Designing a nanobody against the response regulator DivK

A phenylalanine, flanked by leucines, projects from a helix of the two-component response regulator DivK and offers a binder a broad aromatic surface. The binder here was a nanobody, altered one design after another. All structures and binding outcomes came from computation on modelled interfaces, and none was measured.

Target sequence: MRKILVIEDNESNMKLASFLLENAGYLVLKATDAELGIELAIKEQPDLILMDVQLPGVDGLQATRVLKENPLTKQIHIIAMTALVMAGDREKIMDAGCNG

Starting nanobody: QVQLQESGGGLVQPGGSLRLSCAASGRTFSDYFMSWFRQAPGKEREFVAVATPGDGKTFYADSVQGRFTVSRDDAKNTVYLQMNSLKPEDTAVYYCAIFRMVGPIIEDLYWGQGTQVTVSA

Predicted structure:
Amino acid sequence: MRKILVIEDNESNMKLASFLLENAGYLVLKATDAELGIELAIKEQPDLILMDVQLPGVDGLQATRVLKENPLTKQIHIIAMTALVMAGDREKIMDAGCNG
Amino acid sequence: QVQLQESGGGLVQPGGSLRLSCAASGRTFSDYFMSWFRQAPGKEREFVAVATPGDGKTFYADSVQGRFTVSRDDAKNTVYLQMNSLKPEDTAVYYCAIFRMVGPIIEDLYWGQGTQVTVSA
Repeated sequence: MRKILVIEDNESNMKLASFLLENAGYLVLKATDAELGIELAIKEQPDLILMDVQLPGVDGLQATRVLKENPLTKQIHIIAMTALVMAGDREKIMDAGCNG
Repeated sequence: QVQLQESGGGLVQPGGSLRLSCAASGRTFSDYFMSWFRQAPGKEREFVAVATPGDGKTFYADSVQGRFTVSRDDAKNTVYLQMNSLKPEDTAVYYCAIFRMVGPIIEDLYWGQGTQVTVSA
């Protein structure tokens, strides 16, 4: 079973993401902030990371950079998680090294 | 081509009920998720309810669980939201969102224009 790490601080968004991914057959790892997200990425080695682009402040962008710079996690694809993908948010994520 | 038409919003007293509809046209949406989101003044858009394609499984935000019911009629390409026991905090513009997933990715996301729900004495 593929493991997906979701990094999302909003409880309702986390529950929706978990529902959609579990319905599609994925095992979902949950992190409510960037620091826990980095810890779980290292410890659990998920197949994919969904990063909420609307995390407060620069935490999501910084976490993306940390994960891409760490030899233990740099191979893990990071994708912006949103039902509302906007071009501006995607550009910020791409500047931080997200895969999509 | 693709059009989503929401209806059923309005002004209602606390404790009242409303039923929202979102009729989709321009293609068949039977393999799409059908959902509702809402946005209150000064707040970000938030998830309300979703119905899965096929088996019609439903999922709700905690704030509406037990009070709201989402349903779909694939023959009419329509999703409904039955809202009971309405509270002032339910006041928002309600949007339908229809989408499919390819793996973990949301694709073909369509949004309605929104319908206003106001819960006030």

Residues are numbered sequentially along each chain, without an antibody numbering scheme. At the start, the nanobody's CDR2 loop covered that phenylalanine, the target's Phe19. Framework residues met the target's Leu16, CDR1 and CDR3 met its Leu20, and the tip of CDR3 reached its Ile4, Tyr26 and Leu48. Every mutation below was made in the nanobody.

1. The first design changed glycine 103 to tryptophan in CDR3, where the glycine only grazed the target's Ala24 and Tyr26. Predicted binding deteriorated relative to the starting nanobody. The new ring lay against Tyr26, but the neighbouring binder residue Pro104 lost Ile4 and Tyr26, suggesting that the added bulk displaced the loop tip.

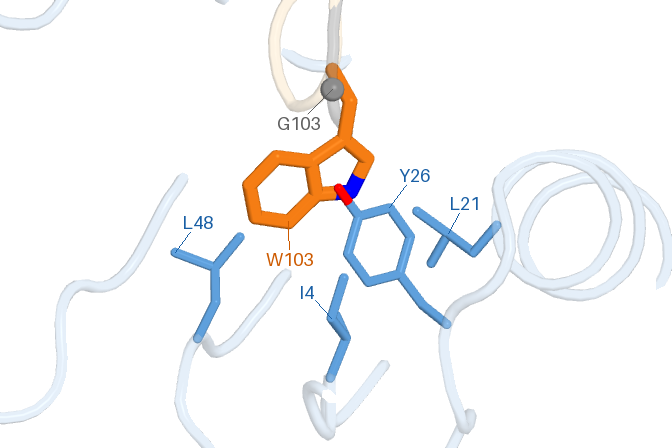
Glycine 103 to tryptophan near the target's Ile4, Leu21, Tyr26 and Leu48, with the old residue gray, the new one orange and target residues blue. Dashes in these pictures mark polar contacts in a single prediction; the text counts only contacts that most of the models share.

2. Phenylalanine 59 to tryptophan was paired with glycine 103 to isoleucine. Phe59, in CDR2, had rested on the target's Lys15, Leu16 and Phe19. With both mutations in place, predicted binding fell sharply. No reliable binding arrangement emerged, so crowding at either position was possible but could not be traced.

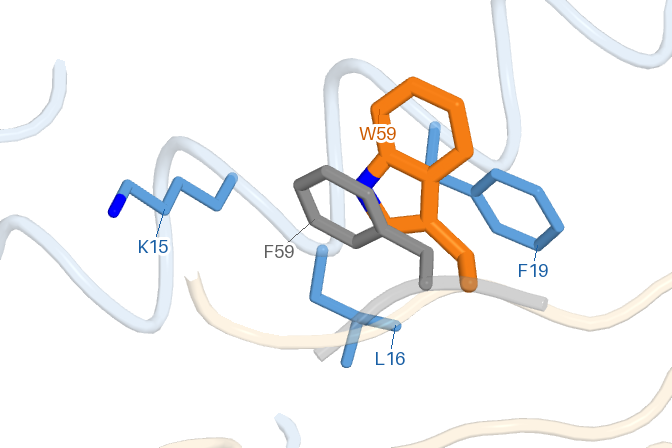
Phenylalanine 59 to tryptophan, shown with the target's Lys15, Leu16 and Phe19.

3. Next came phenylalanine 33 to asparagine in CDR1 and threonine 52 to leucine in CDR2, where the old residues touched the target's Leu20 and Phe19, respectively. The nanobody was expected to grip about as tightly as the best design so far, still the starting sequence. Leu52 stayed against Phe19, while Asn33 found no lasting partner. Either both changes mattered little or a gain offset a loss.

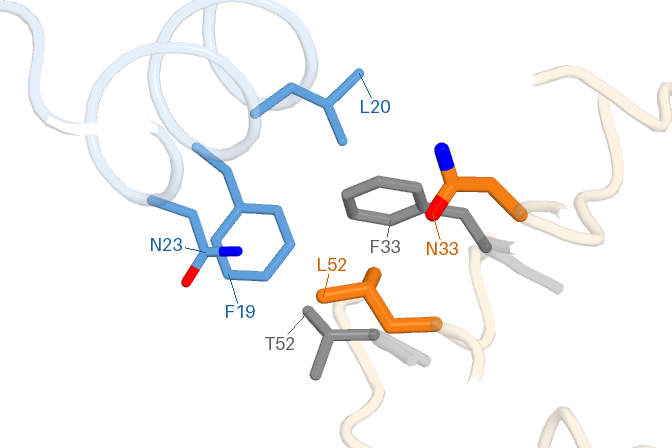
Threonine 52 to leucine and phenylalanine 33 to asparagine, with the target's Phe19, Leu20 and Asn23.

4. Glycine 103 to methionine put a flexible side chain at the position skimming the target's Ala24 and Tyr26. This variant's predicted affinity came out behind the best design so far. Met103 reached Leu20, Ala24 and Tyr26, yet the binder's Pro104 again lost Ile4 and Tyr26. The new contacts apparently did not repay the disturbance next door.

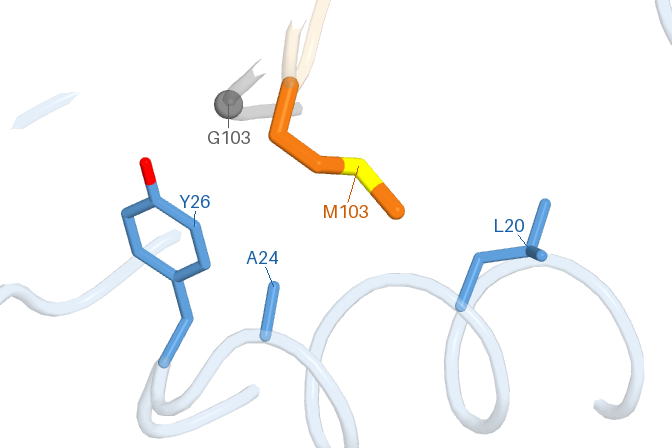
Glycine 103 to methionine beside the target's Leu20, Ala24 and Tyr26.

5. Isoleucine 105 to leucine altered a CDR3 residue lying against the target's Ile79. Computed binding held steady against the best design so far. Leucine kept the same contact, as might be expected of an equally large hydrophobic side chain that differs only in branching.

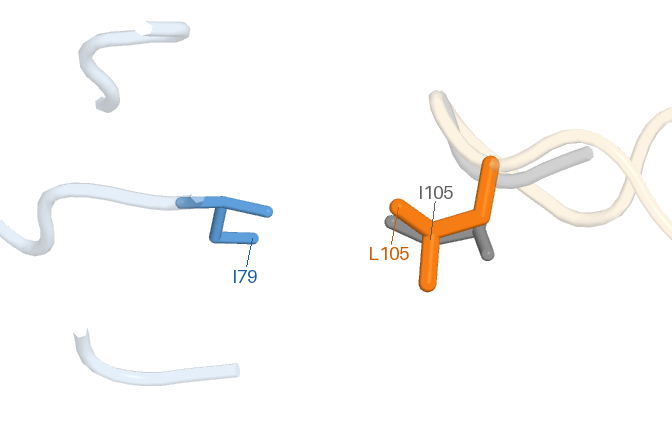
Isoleucine 105 to leucine next to the target's Ile79.

6. This design combined glycine 103 to valine, near the target's Ala24 and Tyr26, with isoleucine 105 to glycine, at the Ile79 contact. With the pair in place, predicted binding dropped steeply, and the complex could not be modelled with confidence. Adding a branched side chain and removing a hydrophobic one might each have unsettled CDR3.

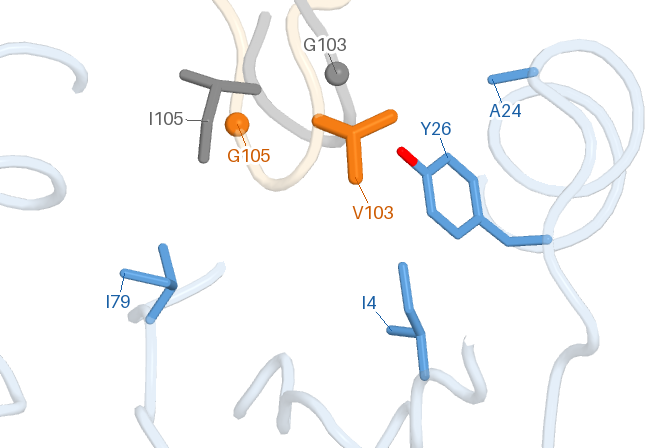
Glycine 103 to valine and isoleucine 105 to glycine, with the target's Ile4, Ala24, Tyr26 and Ile79.

7. Methionine 101 to lysine placed a charge where CDR3 met the target's Leu20. The modelled grip was about as tight as that of the best design so far. Lys101 still touched Leu20, presumably through its hydrocarbon stem. The nanobody shifted, however, and among other changes its Lys57 lost a hydrogen bond to the target's Asn23 while its Glu44 gained one to Asn10.

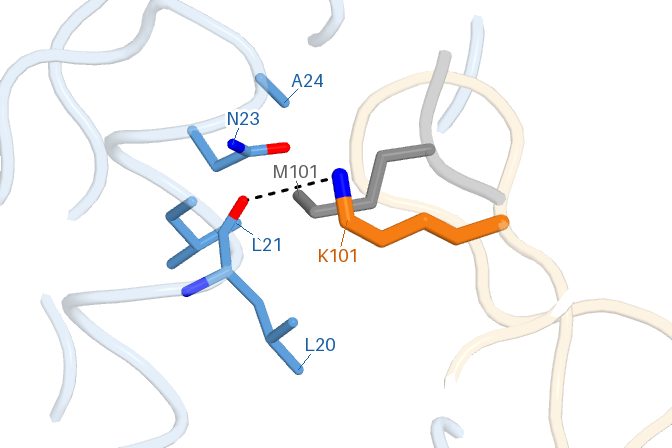
Methionine 101 to lysine near the target's Leu20, Leu21, Asn23 and Ala24.

8. Threonine 28 to aspartate and phenylalanine 33 to proline were both in CDR1. Thr28 had no regular target contact, whereas Phe33 leaned on Leu20. Predicted affinity came out far behind the best design so far, with no trustworthy placement on the target. Since design 3 had tolerated losing the ring, proline's backbone constraint was a plausible culprit, although the aspartate could not be excluded.

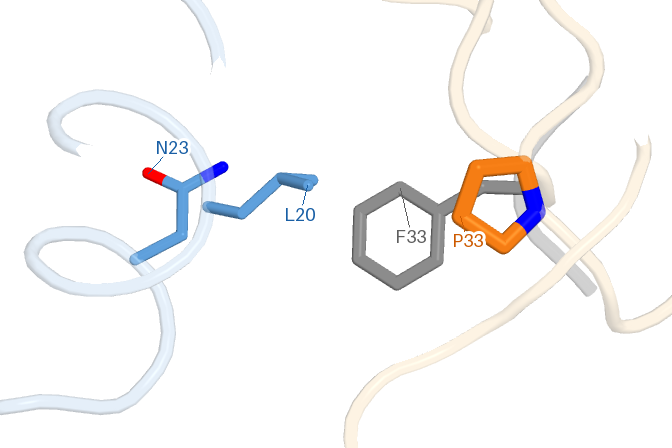
Phenylalanine 33 to proline, shown with the target's Leu20 and Asn23.

9. Phenylalanine 59 to valine shrank the residue covering the target's Lys15, Leu16 and Phe19, and glutamate 107 to aspartate shortened a CDR3 residue with no stable contact. Predicted binding improved, making this the best design so far, and both mutations were carried forward. Val59 retained Lys15 and Phe19, while Asp107 remained unengaged. The binder's Glu44 gained a hydrogen bond to the target's Asn10, but had also done so in designs that did not improve. A smaller residue 59 may have let the surfaces settle together, though neither mutation was tested alone.

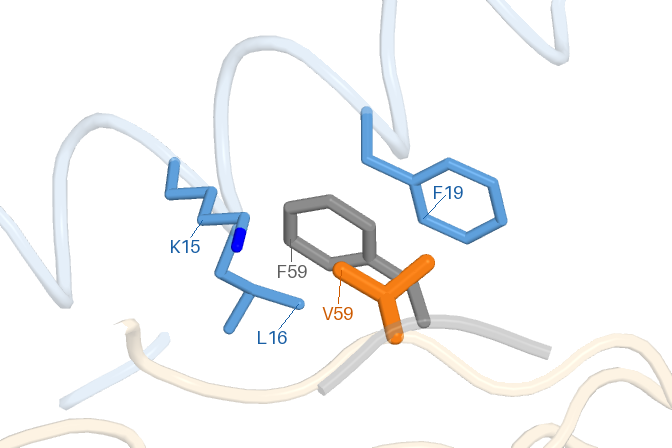
Phenylalanine 59 to valine against the target's Lys15, Leu16 and Phe19.

10. Phenylalanine 33 to threonine, at the target's Leu20, came with isoleucine 106 to tryptophan, where CDR3 touched Ala83. With these in place, computed binding stayed level with design 9. Thr33 lost Leu20, while Trp106 spanned Leu16, Leu20 and Ala83. One loop may have supplied the hydrophobic cover that the other gave up.

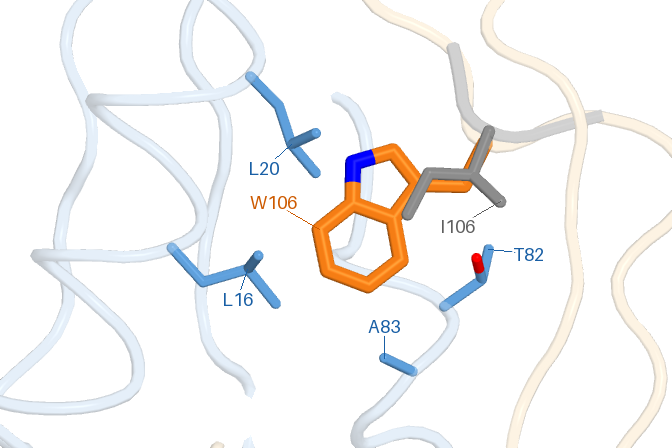
Isoleucine 106 to tryptophan among the target's Leu16, Leu20, Thr82 and Ala83.

11. Proline 104 to arginine replaced the CDR3 residue nestled against the target's Ile4, Tyr26 and Leu48. The nanobody was predicted to hold on about as tightly as the best design so far. Arginine kept those partners, although the binder's Ile105 lost the target's Ile79. Its long stem could evidently stand in for the proline ring.

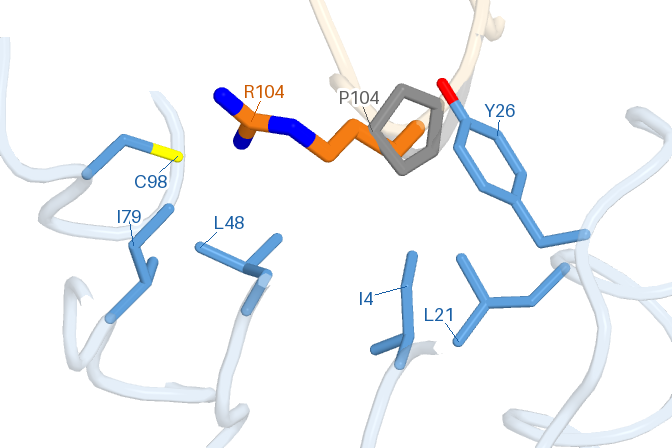
Proline 104 to arginine, with target residues including Ile4, Tyr26, Leu48 and Ile79.

12. Glycine 103 to isoleucine was now tried alone, at the spot brushing the target's Ala24 and Tyr26. Its modelled affinity came out behind the best design so far. Ile103 contacted both residues, but the binder's Pro104 lost Tyr26. Tryptophan and methionine had done likewise, suggesting that the loop needed glycine's small size or backbone freedom.

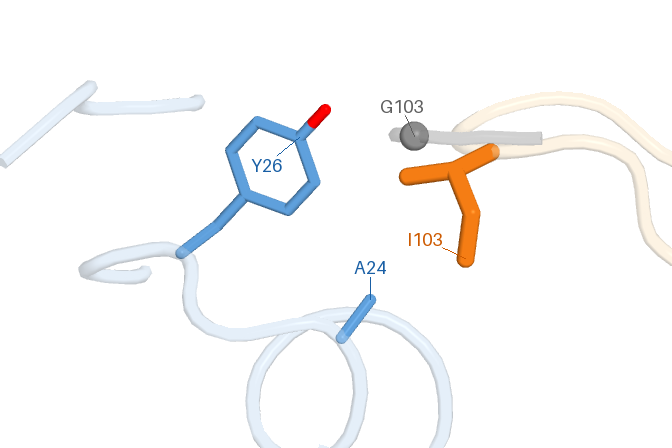
Glycine 103 to isoleucine beside the target's Ala24 and Tyr26.

13. Valine 50 to alanine trimmed a CDR2 residue touching the target's Leu16 and Phe19, and phenylalanine 99 to alanine trimmed a CDR3 residue on Leu20. Predicted binding deteriorated versus the best design so far. Ala50 made only glancing contact with Leu16, and Ala99 had no persistent partner. Lost hydrophobic contact was the likely cost, though it could not be divided between them.

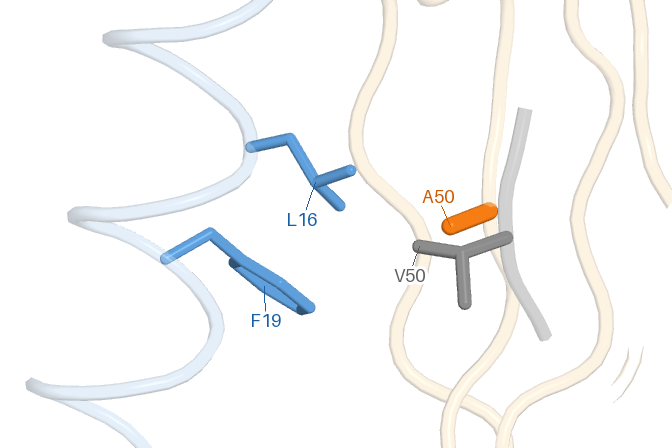
Valine 50 to alanine near the target's Leu16 and Phe19.

14. Valine 50 to lysine and leucine 109 to glutamate introduced charges at the Leu16 and Phe19 contact and at a faint CDR3 contact with the target's Ala83. With both in place, predicted binding fell a long way. The nanobody docked differently, with Lys50 hydrogen bonding to the backbone of the target's Ile42 and Lys43, and Glu109 just reaching Pro71 and Leu72. Burying charge at the original hydrophobic site was probably too costly.

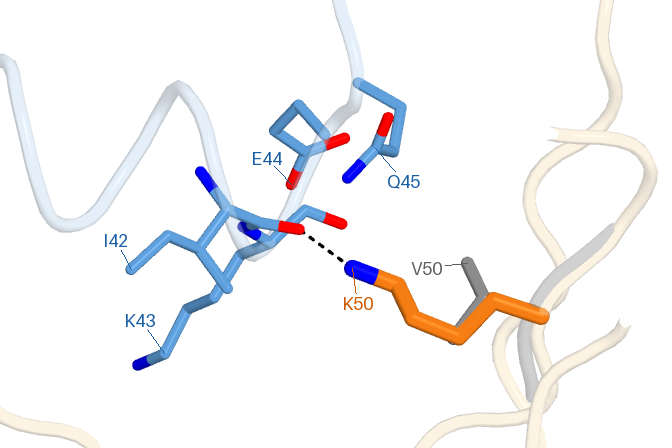
Valine 50 to lysine with the target's Ile42, Lys43, Glu44 and Gln45, the previous binder superimposed on the new pose.

15. Threonine 52 to leucine returned, this time with lysine 57 to threonine. Within CDR2, Thr52 lay on the target's Phe19 and Lys57 lightly touched Asn23. The nanobody was expected to grip more tightly than design 9, so this became the best design so far and both mutations were kept. Leu52 sat against Phe19 and Thr57 grazed it, while the binder's Val50 lost Phe19 and Val59 lost Lys15. A less polar surround probably suited the ring, but the credit belonged to the pair.

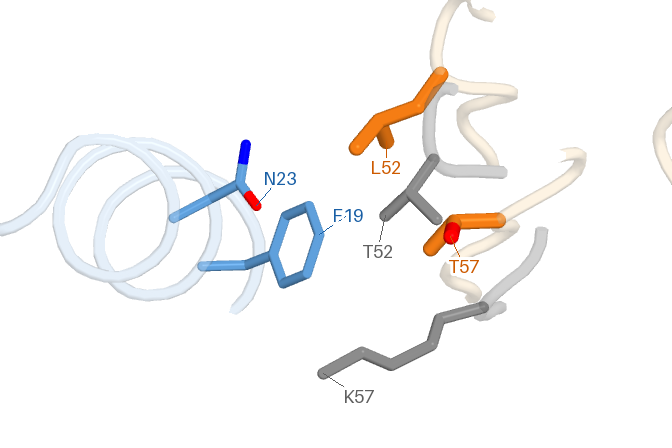
Threonine 52 to leucine and lysine 57 to threonine, with the target's Phe19 and Asn23.

16. Valine 50 to serine changed only the residue resting on the target's Leu16. Predicted affinity came out far behind the best design so far. Ser50 made no consistent contact, and a small hydroxyl side chain is a poor partner for leucine. Together with the alanine and lysine designs, this pointed to a need for nonpolar bulk here.

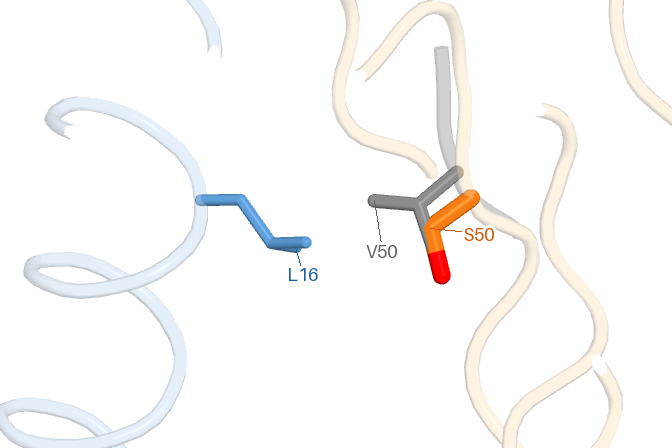
Valine 50 to serine facing the target's Leu16.

17. Glycine 54 to asparagine altered a CDR2 position with no regular target contact. Modelled binding held steady against the best design so far. Asn54 also stayed clear of the target, which probably explained the tolerance. The binder's Leu109 picked up the target's Leu84 without evident benefit.

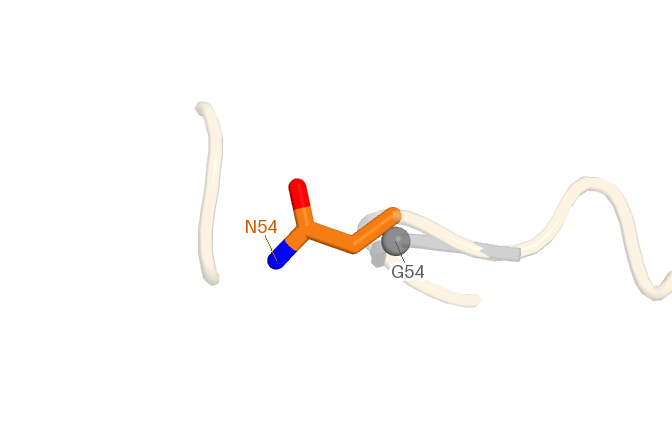
Glycine 54 to asparagine, with no target residue close enough to draw.

18. Leucine 52 to asparagine, at the target's Phe19, was combined with methionine 101 to leucine, at Leu20. With these in place, predicted binding fell markedly. Leu101 preserved its contact, whereas Asn52 scarcely reached Phe19. Threonine and leucine had both maintained that contact, so its weakening was the likelier cause, although the mutations were not separated.

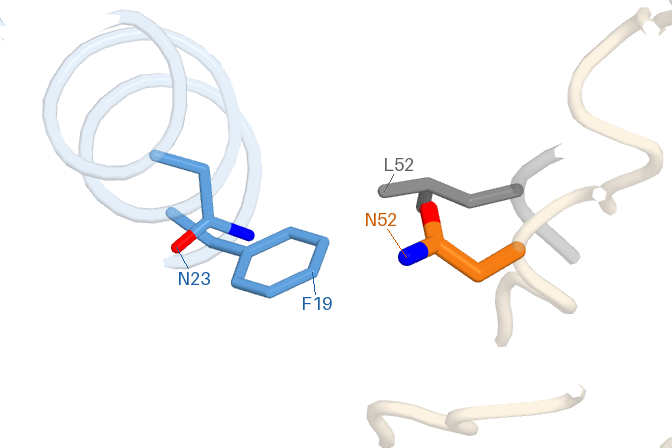
Leucine 52 to asparagine near the target's Phe19 and Asn23.

19. Aspartate 55 to glycine removed a charged CDR2 side chain that had no lasting target contact. The nanobody was predicted to grip more tightly than design 15, and the mutation was kept. Gly55 did not engage the target either, but in CDR3, Ile105 gained the target's Met86 and Arg90, and Ile106 gained Met86. Local contacts did not explain this distant effect, though a relaxed CDR2 turn or the lost charge may have contributed.

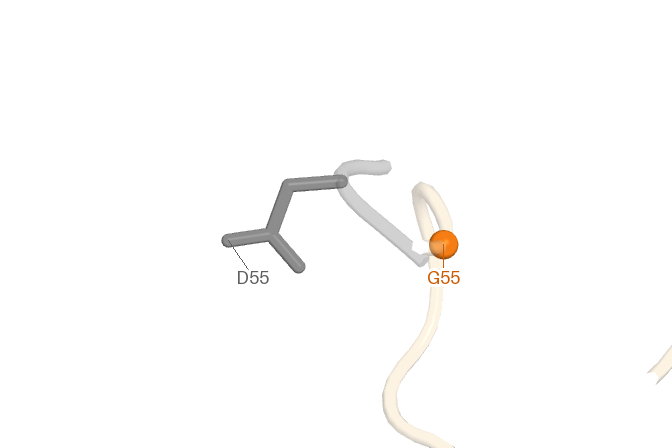
Aspartate 55 to glycine, with no target residue near enough to be shown.

Design 19 was the best overall, with a confidently modelled interface and far better predicted binding than the start. It carried threonine 52 to leucine, aspartate 55 to glycine, lysine 57 to threonine, phenylalanine 59 to valine and glutamate 107 to aspartate.

Final nanobody: QVQLQESGGGLVQPGGSLRLSCAASGRTFSDYFMSWFRQAPGKEREFVAVALPGGGTTVYADSVQGRFTVSRDDAKNTVYLQMNSLKPEDTAVYYCAIFRMVGPIIDDLYWGQGTQVTVSA

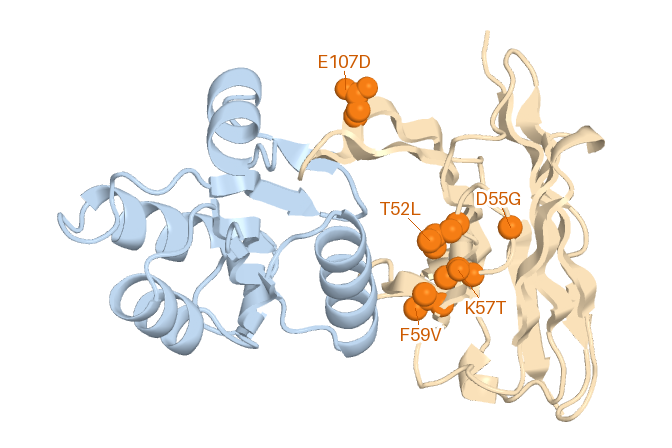
The whole final complex, with the target pale blue, the binder pale orange and side chains that differ from the start as orange spheres.

The predictions favored hydrophobic cover for the target's Leu16, Phe19 and Leu20. The binder's Val50, aided by framework Phe37 and Phe47, served Leu16. Mid-sized aliphatic Leu52 and Val59 met Phe19, while Phe33, Phe99 and Met101 shared Leu20, with some latitude at 33 and 101.

In the final model, CDR3 added another nonpolar patch, with Pro104 on the target's Tyr26 and Leu48, Ile105 on Met86, Ile93 and Met94, and Ile106 and Leu109 on Leu84. Polar contacts lined the rim, including salt bridges from the binder's Asp62 to the target's Lys15 and from Asp107 to Arg90, though their contributions were never isolated.

The predictions favored glycine at binder positions 55 and 103. They argued against bulky side chains at 103 and small or polar ones at 50, and, less certainly because these came in pairs, against asparagine at 52, proline at 33, tryptophan at 59 and stripping the side chains from 99 or 105.